# Reading a nanobody interface with YhbY

YhbY is a bacterial RNA-binding protein involved in ribosome assembly. The site considered here combines a helical surface with two neighbouring loops, and the binder is a nanobody (VHH).

Target sequence: MLSGKRRAELRSEAHHLSSSVHVGHSGLTSALIKSLDDSIRTHELVKVQLGKQMEMTARDAAAALAKATRSNVVQVIGKTVTLYRENPELKKKRERKATQD

Starting nanobody: QVQLVETGGGLVQPGGSLRLSCTASGFDIIFSSMNWVRQAPGKGLEWLSGINGFNGKTSYADSVKGRFTISRDNAKNTLYLQMNSLQPDDTAVYFCAFGPLFAPGRDLGRLQYWGQGTQVTVSS

Backbone model:
């Protein structure tokens, strides 16, 4: 669960992102889930573009994507969803680097 | 490997009821559009009903609305079709078919996984 302060920080960081994953006509396929999961693992904070005609609201679609990738919804603006999941290995690198100083 | 297995077909008298089941393995049904489709002898495929795995919203073809009820049990990874007031015209092979969560199941070309089908025969 993201705190309100952490969510606000992530929204600020996401402002400068362009969409890196697009949900096409095929929707939430295994290939899409794999691609999105890989992107989140690498970048932690990912902006997703939803397709223009869907059977779900953008808010419901965001929740489904978050559940499928075990990530958090940071924000939903129109058909753009921002997801976040901390990567333990990247966290360890940050912590190791912080202690070397 | 994704597999869909239908059960519950059979022979019933007009006015009777049947409940079809479709158990999925290799995939969590909450991430799909789940659908029932039938093919009567000498006819094409007819979409009957769909349920969104994530939010549970249902839809029905006019031909079965009020008589058929789609449902699912997420814990059992199973899709159901309760069919009431069956008539001879309901005789067909019934398939469960799964497609993308965000797209309507009425677009049969988008349905990615299909069961082998189960025969329903309504004898007069």
């Amino acid at each position: 669960m993201l705190s309100g302060k952490r969510r606000a920080e992530l929204r600020s960081e996401a402002h400068h992102l362009s969409s890196s994953v697009h949900v096409g006509h095929s929707g939430l396929t295994s290939a899409l889930i794999k691609s999105l999961d890989d992107s989140i693992r690498t970048h932690e904070l990912v902006k997703v573009q939803l397709g223009k005609q869907m059977e779900m609201t953008a808010r419901d679609a965001a929740a489904a994507l978050a559940k499928a990738t075990r990530s958090n919804v940071v924000q939903v603006i129109g058909k753009t969803v921002t997801l976040y999941r901390e990567n333990p290995e990247l966290k360890k690198k940050r912590e190791r680097k912080a202690t070397q100083d | 490997q994704v597999q869909l297995v239908e059960t519950g077909g059979g022979l019933v008298q007009p006015g009777g009821s049947l409940r079809l089941s479709c158990t999925a393995s290799g995939f969590d049904i909450i991430f799909s559009s789940m659908n029932w489709v039938r093919q009567a002898p000498g006819k094409g495929l007819e979409w009957l009903s769909g349920i969104n795995g994530f939010n549970g919203k249902t839809s029905y073809a006019d031909s079965v609305k009020g008589r058929f009820t789609i449902s699912r049990d997420n814990a059992k990874n199973t899709l159901y079709l309760q069919m009431n007031s069956l008539q001879p015209d309901d005789t067909a092979v019934y398939f469960c078919a799964f497609g993308p969560l965000f797209a309507p199941g009425r677009d049969l070309g988008r349905l990615q996984y299909w069961g082998q089908g189960t025969q329903v025969t309504v004898s007069s």

On the target, the helical surface presents Asp60, Ala63, Ala64, Lys67 and Ala68. One loop contributes His25 through Thr29, and the other Met54, Glu55 and Met56. The nanobody's CDR1 and CDR2 lie mainly against the helix, while CDR3 engages the loops. Residues are numbered sequentially along each chain, without an antibody numbering scheme.

All structures and binding outcomes here are computed predictions, not measurements. Each variant is made from, and compared with, the parent sequence, meaning the best design so far.

## N52I and P104K

In the binder, Asn52 of CDR2 grazes target Met56, and Pro104 of CDR3 rests against target Glu55. With isoleucine and lysine in their places, predicted affinity falls sharply, and the parent sequence stays.

The variant has no reliable bound arrangement. Lysine might seem a natural partner for glutamate, but losing proline may loosen CDR3. The isoleucine could equally be responsible.

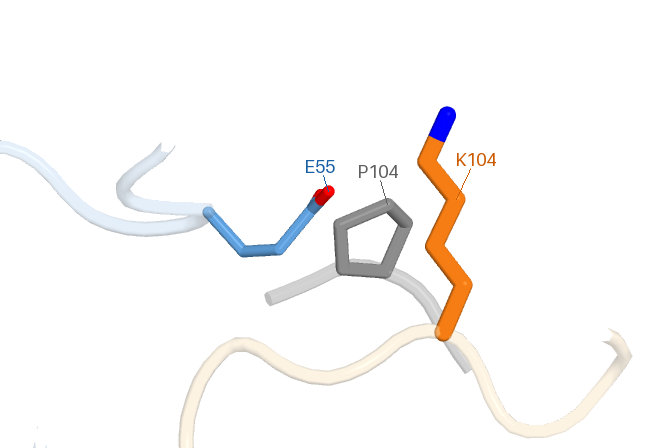
P104K beside target Glu55, with the old side chain gray, the new one orange and target residues blue. In every panel, a dashed line is a polar contact in that particular model; some don't hold up in repeat predictions, and the text doesn't count them.

## D107P

Proline replaces Asp107, a CDR3 residue with no persistent target contact. The modelled interface deteriorates, and the edit is dropped.

The nanobody can no longer be placed with confidence. Proline restricts the backbone and removes an amide hydrogen, so it may distort the loop even from a position outside the interface.

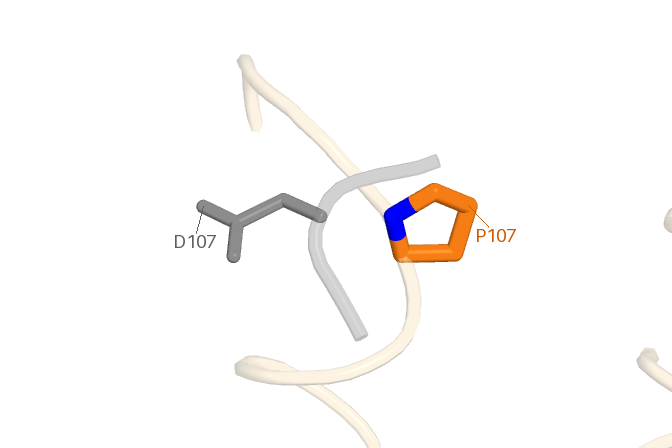
D107P, with no target residue near enough to be drawn.

## P100I and A103R

Within CDR3, Pro100 lies against target Ser26 and Ala103 brushes target Glu55. They become isoleucine and arginine. The result is a large fall in predicted affinity, so neither is kept.

The complex is too uncertain to assign new contacts. Both edits add bulk and one removes a backbone constraint, so crowding or a changed loop shape could explain the loss.

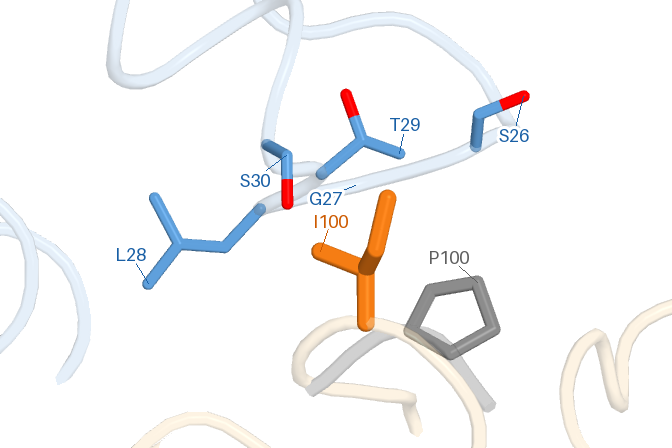
P100I, laid onto the parent's pose, near target Ser26 through Ser30.

## I30V and N55T

Ile30 in CDR1, which touches target Lys67, shortens to valine. Asn55 in CDR2, just within reach of target Met56 and Asp60, becomes threonine. Predicted affinity is about unchanged, and the parent sequence stands.

Val30 has no stable contact, while Thr55 settles against Asp60 and binder Arg106 gains a salt bridge to target Glu55. These changes may offset one another, or each may matter little.

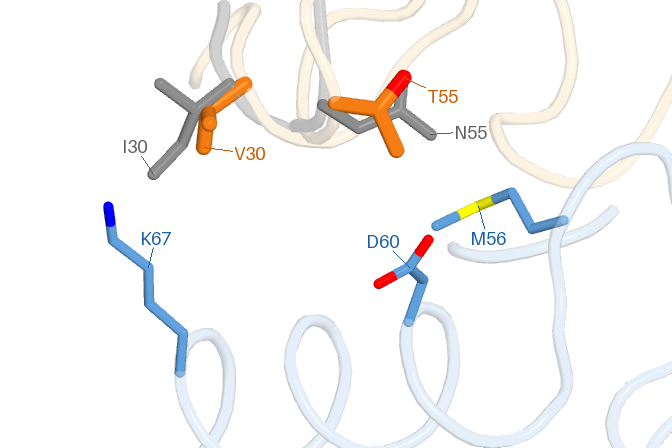
N55T and I30V with target Met56, Asp60 and Lys67.

## P104N

Binder Pro104, the neighbour of target Glu55, now changes alone, to asparagine. Predicted affinity falls, and proline is retained.

No dependable pose emerges. Both variants that replace this proline fare poorly, which suggests that its ring helps hold CDR3 in shape in this parent sequence.

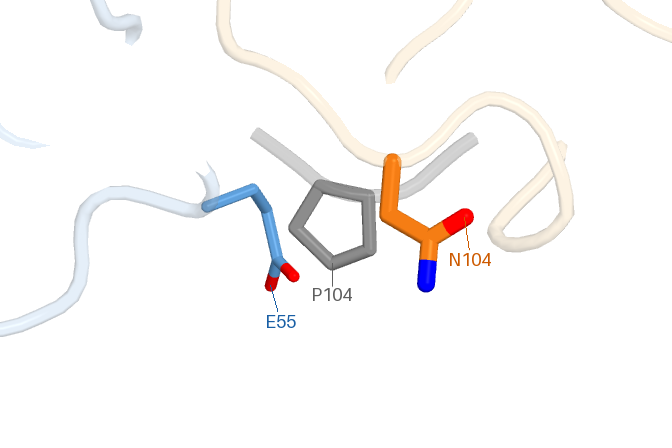
P104N beside target Glu55.

## L101P and F102I

Binder Leu101 sits against target Leu28 and Met56. Its neighbour Phe102 reaches target Val23, Gly27, Leu28, Met54, Met56, Ala61 and Leu65, and shares a backbone hydrogen bond with Glu55. When the pair becomes proline and isoleucine, the modelled interface deteriorates severely. Both edits are discarded.

The binding geometry is left unresolved. Proline and a residue branched close to the main chain both limit backbone shape, and either may disturb the centre of CDR3.

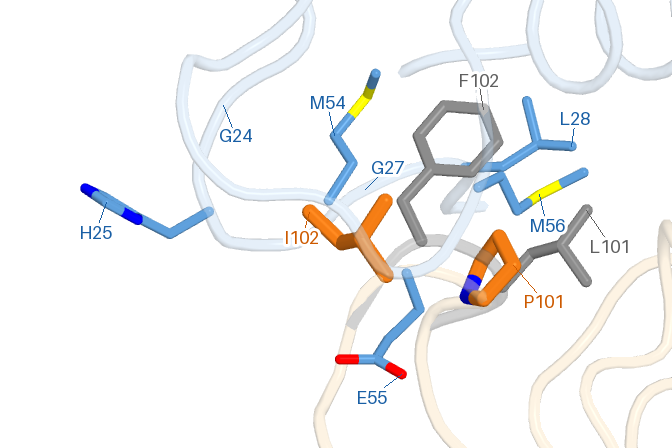
F102I and L101P, laid onto the parent's pose, near target residues including Leu28, Met54, Glu55 and Met56.

## F102Y

Tyrosine adds a hydroxyl to binder Phe102, whose ring lies among mostly nonpolar target residues. Predicted affinity falls steeply, leaving the parent sequence in place.

There is no trustworthy pose to inspect. A plausible reading is that this space has no room for a longer side chain and offers little compensation for burying a polar group.

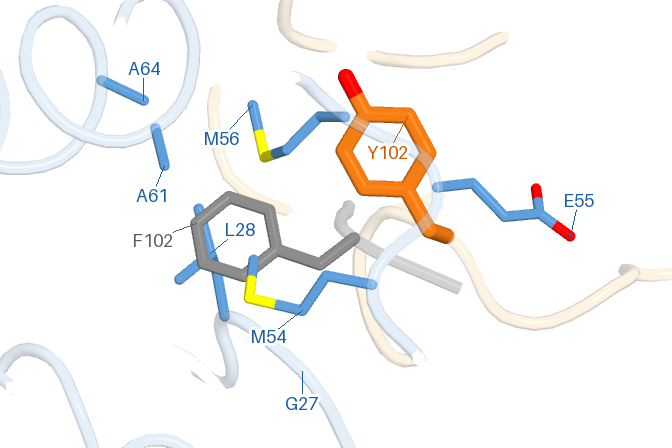
F102Y among target residues including Leu28, Met54, Met56 and Ala61.

## F102G

Glycine removes the side chain of binder Phe102, and with it the ring's contacts between the two target loops. The modelled interface improves greatly, and this variant becomes the parent sequence.

Gly102 keeps the backbone hydrogen bond to target Glu55. Binder Leu101 gains one to the backbone of target Leu28, and binder Pro100 now reaches target Thr29. The binder also gives up some contacts: Phe31 leaves target Leu28, Phe54 leaves target Met56, and Arg110 loses its bond to the backbone of target His25.

Glycine's small size and flexibility probably let CDR3 lie against both loops, main chain to main chain, in a way the bulkier residues do not. A side chain with many contacts is not necessarily the best occupant of its position.

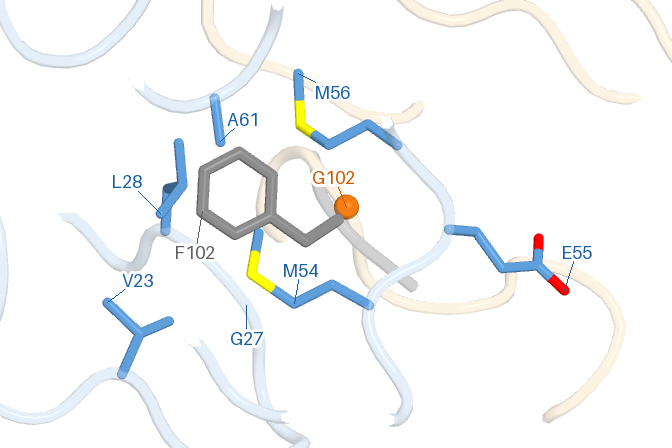
F102G among target residues including Val23, Leu28, Glu55 and Met56.

## R106K

Arg106 in CDR3 makes only glancing contact with target Glu55. Exchanging it for lysine leaves predicted affinity essentially level, and the edit is not adopted.

Lys106 has no lasting partner. Binder Phe54 and Ala103 pick up target Asp60 and Ser26 respectively, while binder Pro104 leaves Glu55. Position 106 appears peripheral enough to accept either positive residue.

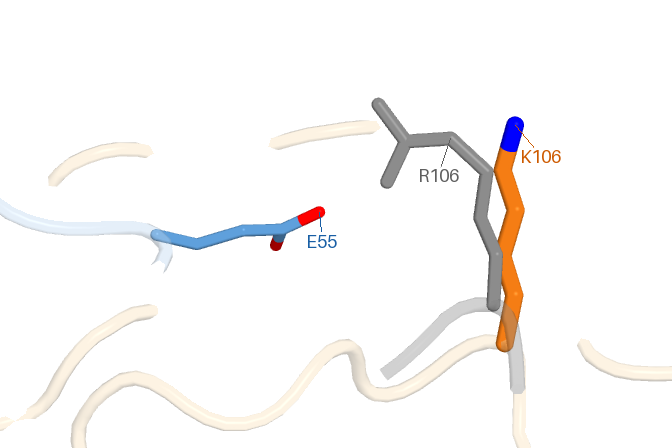
R106K near target Glu55.

## N55T and R110Y

Binder Asn55 now hydrogen-bonds to target Asp60, and binder Arg110 lies against target His25 and hydrogen-bonds to it. With threonine at 55 and tyrosine at 110, predicted affinity rises. Both edits enter the parent sequence.

Thr55 rests on Asp60, Tyr110 covers target His25 and Ser26, and binder Pro104 loses its contact with target Glu55. A broad ring may suit this loop surface. N55T appeared earlier in a neutral pair, but on a different parent, so neither edit can take sole credit.

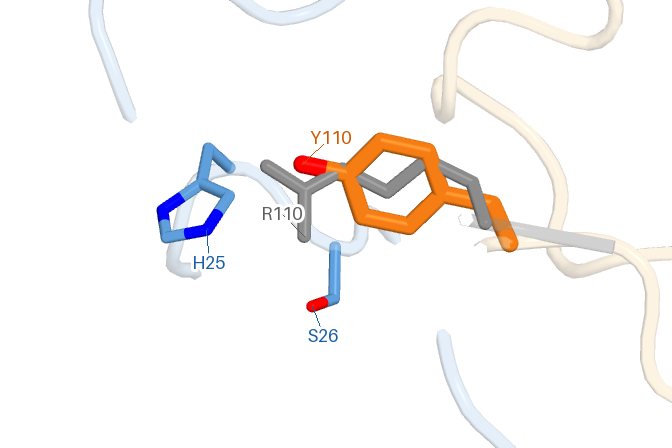
R110Y beside target His25 and Ser26.

## F54M and Y110T

Phe54 in CDR2 spans target Ala63, Ala64 and Lys67, while binder Tyr110 lies over target His25 and Ser26. Methionine and threonine replace the two rings. Predicted affinity falls a long way, and the pair is rejected.

Met54 in the binder retains only Ala64, and Thr110 scarcely reaches its loop. In CDR1, Ile30 loses target Lys67 and Phe31 loses target Ala68, while binder Pro104 and Asp107 gain contacts with His25. The nanobody seems to shift as coverage shrinks on both sides, though the two edits cannot be separated.

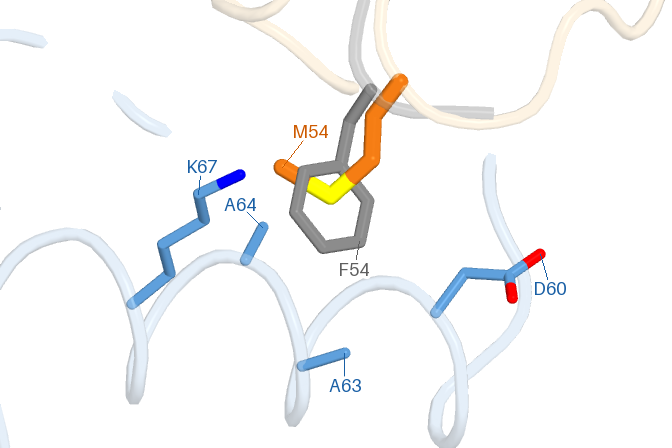
F54M against target Asp60, Ala63, Ala64 and Lys67.

## F31E

Phe31 in CDR1 leans on target Lys67 and Ala68, and here becomes glutamate. The modelled interface deteriorates, so phenylalanine stays.

Glu31 finds no steady partner, and binder Ile30 also loses Lys67. This lysine apparently serves as a packing surface through its hydrocarbon chain. Placing an opposite charge nearby does not guarantee a salt bridge.

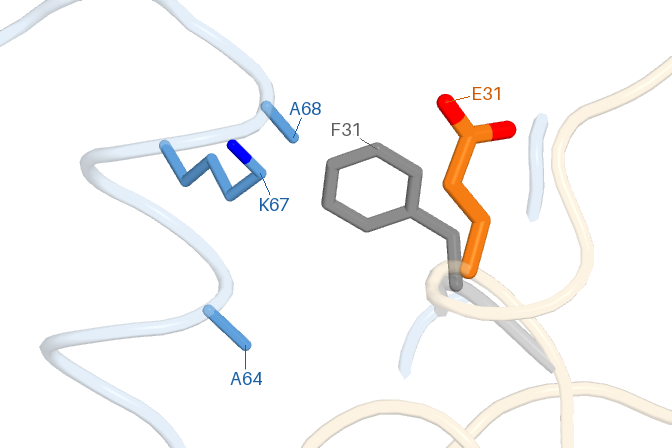
F31E near target Ala64, Lys67 and Ala68.

## Y110M

Methionine takes the place of binder Tyr110, which contacts target His25 and Ser26. The modelled interface holds roughly steady, and the parent sequence keeps tyrosine.

Met110 touches Ser26 alone. An aromatic ring therefore seems unnecessary here, and a sizeable side chain able to lie against the loop may be enough.

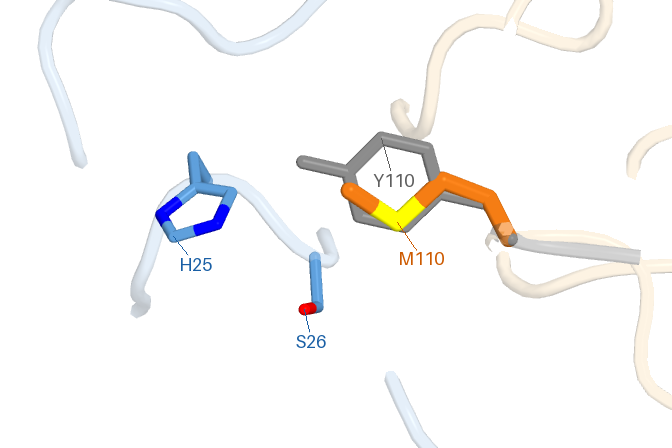
Y110M beside target His25 and Ser26.

## S33R

Ser33 in CDR1 has no consistent contact with the target and is changed to arginine. Predicted affinity rises, and S33R is carried forward.

Arg33 has no consistent target contact either, although binder Gly105 gains a backbone hydrogen bond to target Glu55. An indirect effect on CDR3 is possible, but the arginine's own contacts do not explain the result.

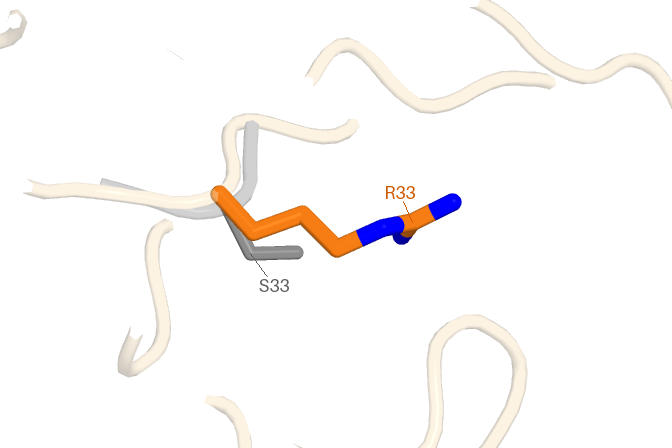
S33R, with no target residue close enough to be shown.

## L101M

Binder Leu101 nestles against target Leu28 and Met56 and shares a backbone hydrogen bond with Leu28. Substituting methionine makes little difference to predicted affinity, so leucine remains.

Met101 preserves all these interactions. The hydrogen bond belongs to the main chain, and a nonpolar side chain of similar size apparently fills the space as well.

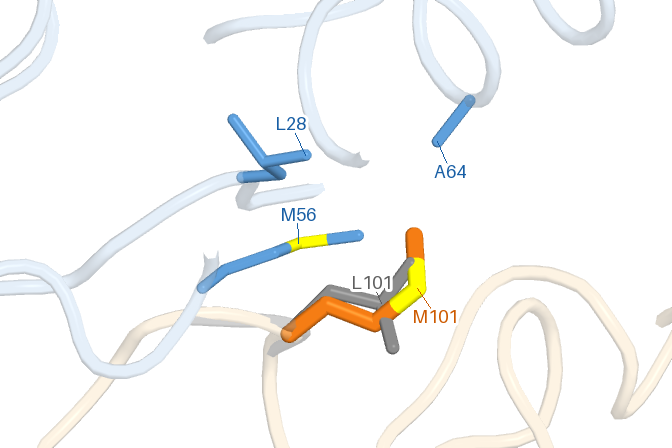
L101M with target Leu28, Met56 and Ala64.

## F31Y

Binder Phe31, still against target Lys67 and Ala68, becomes tyrosine. The modelled interface is about as good as before, and the parent sequence is unchanged.

Tyr31 keeps both contacts. Taken with the glutamate variant, this suggests that the ring's surface is what matters here and that an added hydroxyl is tolerated.

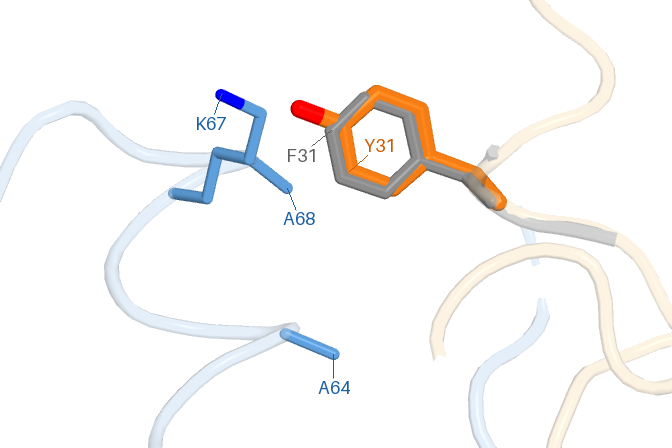
F31Y near target Ala64, Lys67 and Ala68.

## The design with S33R, N55T, F102G and R110Y

The best design of the series carries these four edits. Its interface is predicted with confidence, and its predicted affinity is far above that of the starting nanobody.

Final sequence: QVQLVETGGGLVQPGGSLRLSCTASGFDIIFSRMNWVRQAPGKGLEWLSGINGFTGKTSYADSVKGRFTISRDNAKNTLYLQMNSLQPDDTAVYFCAFGPLGAPGRDLGYLQYWGQGTQVTVSS

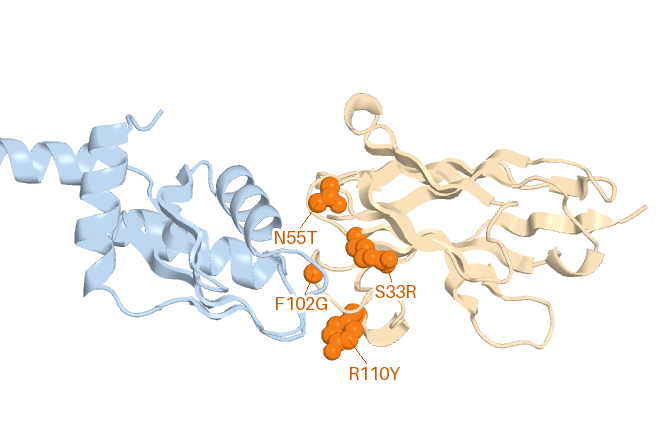
The whole final complex, with the target pale blue, the binder pale orange and side chains that differ from the start as orange spheres.

## What YhbY wants from a binder

The predictions favor a CDR3 that meets the target loops through its backbone. Glycine at binder position 102 bonds to target Glu55, while leucine or methionine at 101 bonds to target Leu28 and covers target Met56. Binder Gly105 adds a further bond to Glu55. Binder Pro100, Ala103 and a sizeable residue at 110, tyrosine or methionine, gather around target Ser26.

Along the helix, the predictions favor broad nonpolar surfaces: an aromatic ring at binder position 31, beside Ile30, on target Lys67 and Ala68, and binder Phe54 over target Ala63 and Ala64. Binder Thr55 meets target Asp60, although positions 54 and 55 are never edited alone. Arginine at binder position 33 helps for reasons that remain unclear.

In the binder, the predictions disfavor bulk at 102, glutamate at 31 and proline at 107. Variants that remove Pro100 or Pro104, or introduce proline at 101, also fare poorly, though of these only P104N is tested alone, and all are made before glycine occupies 102.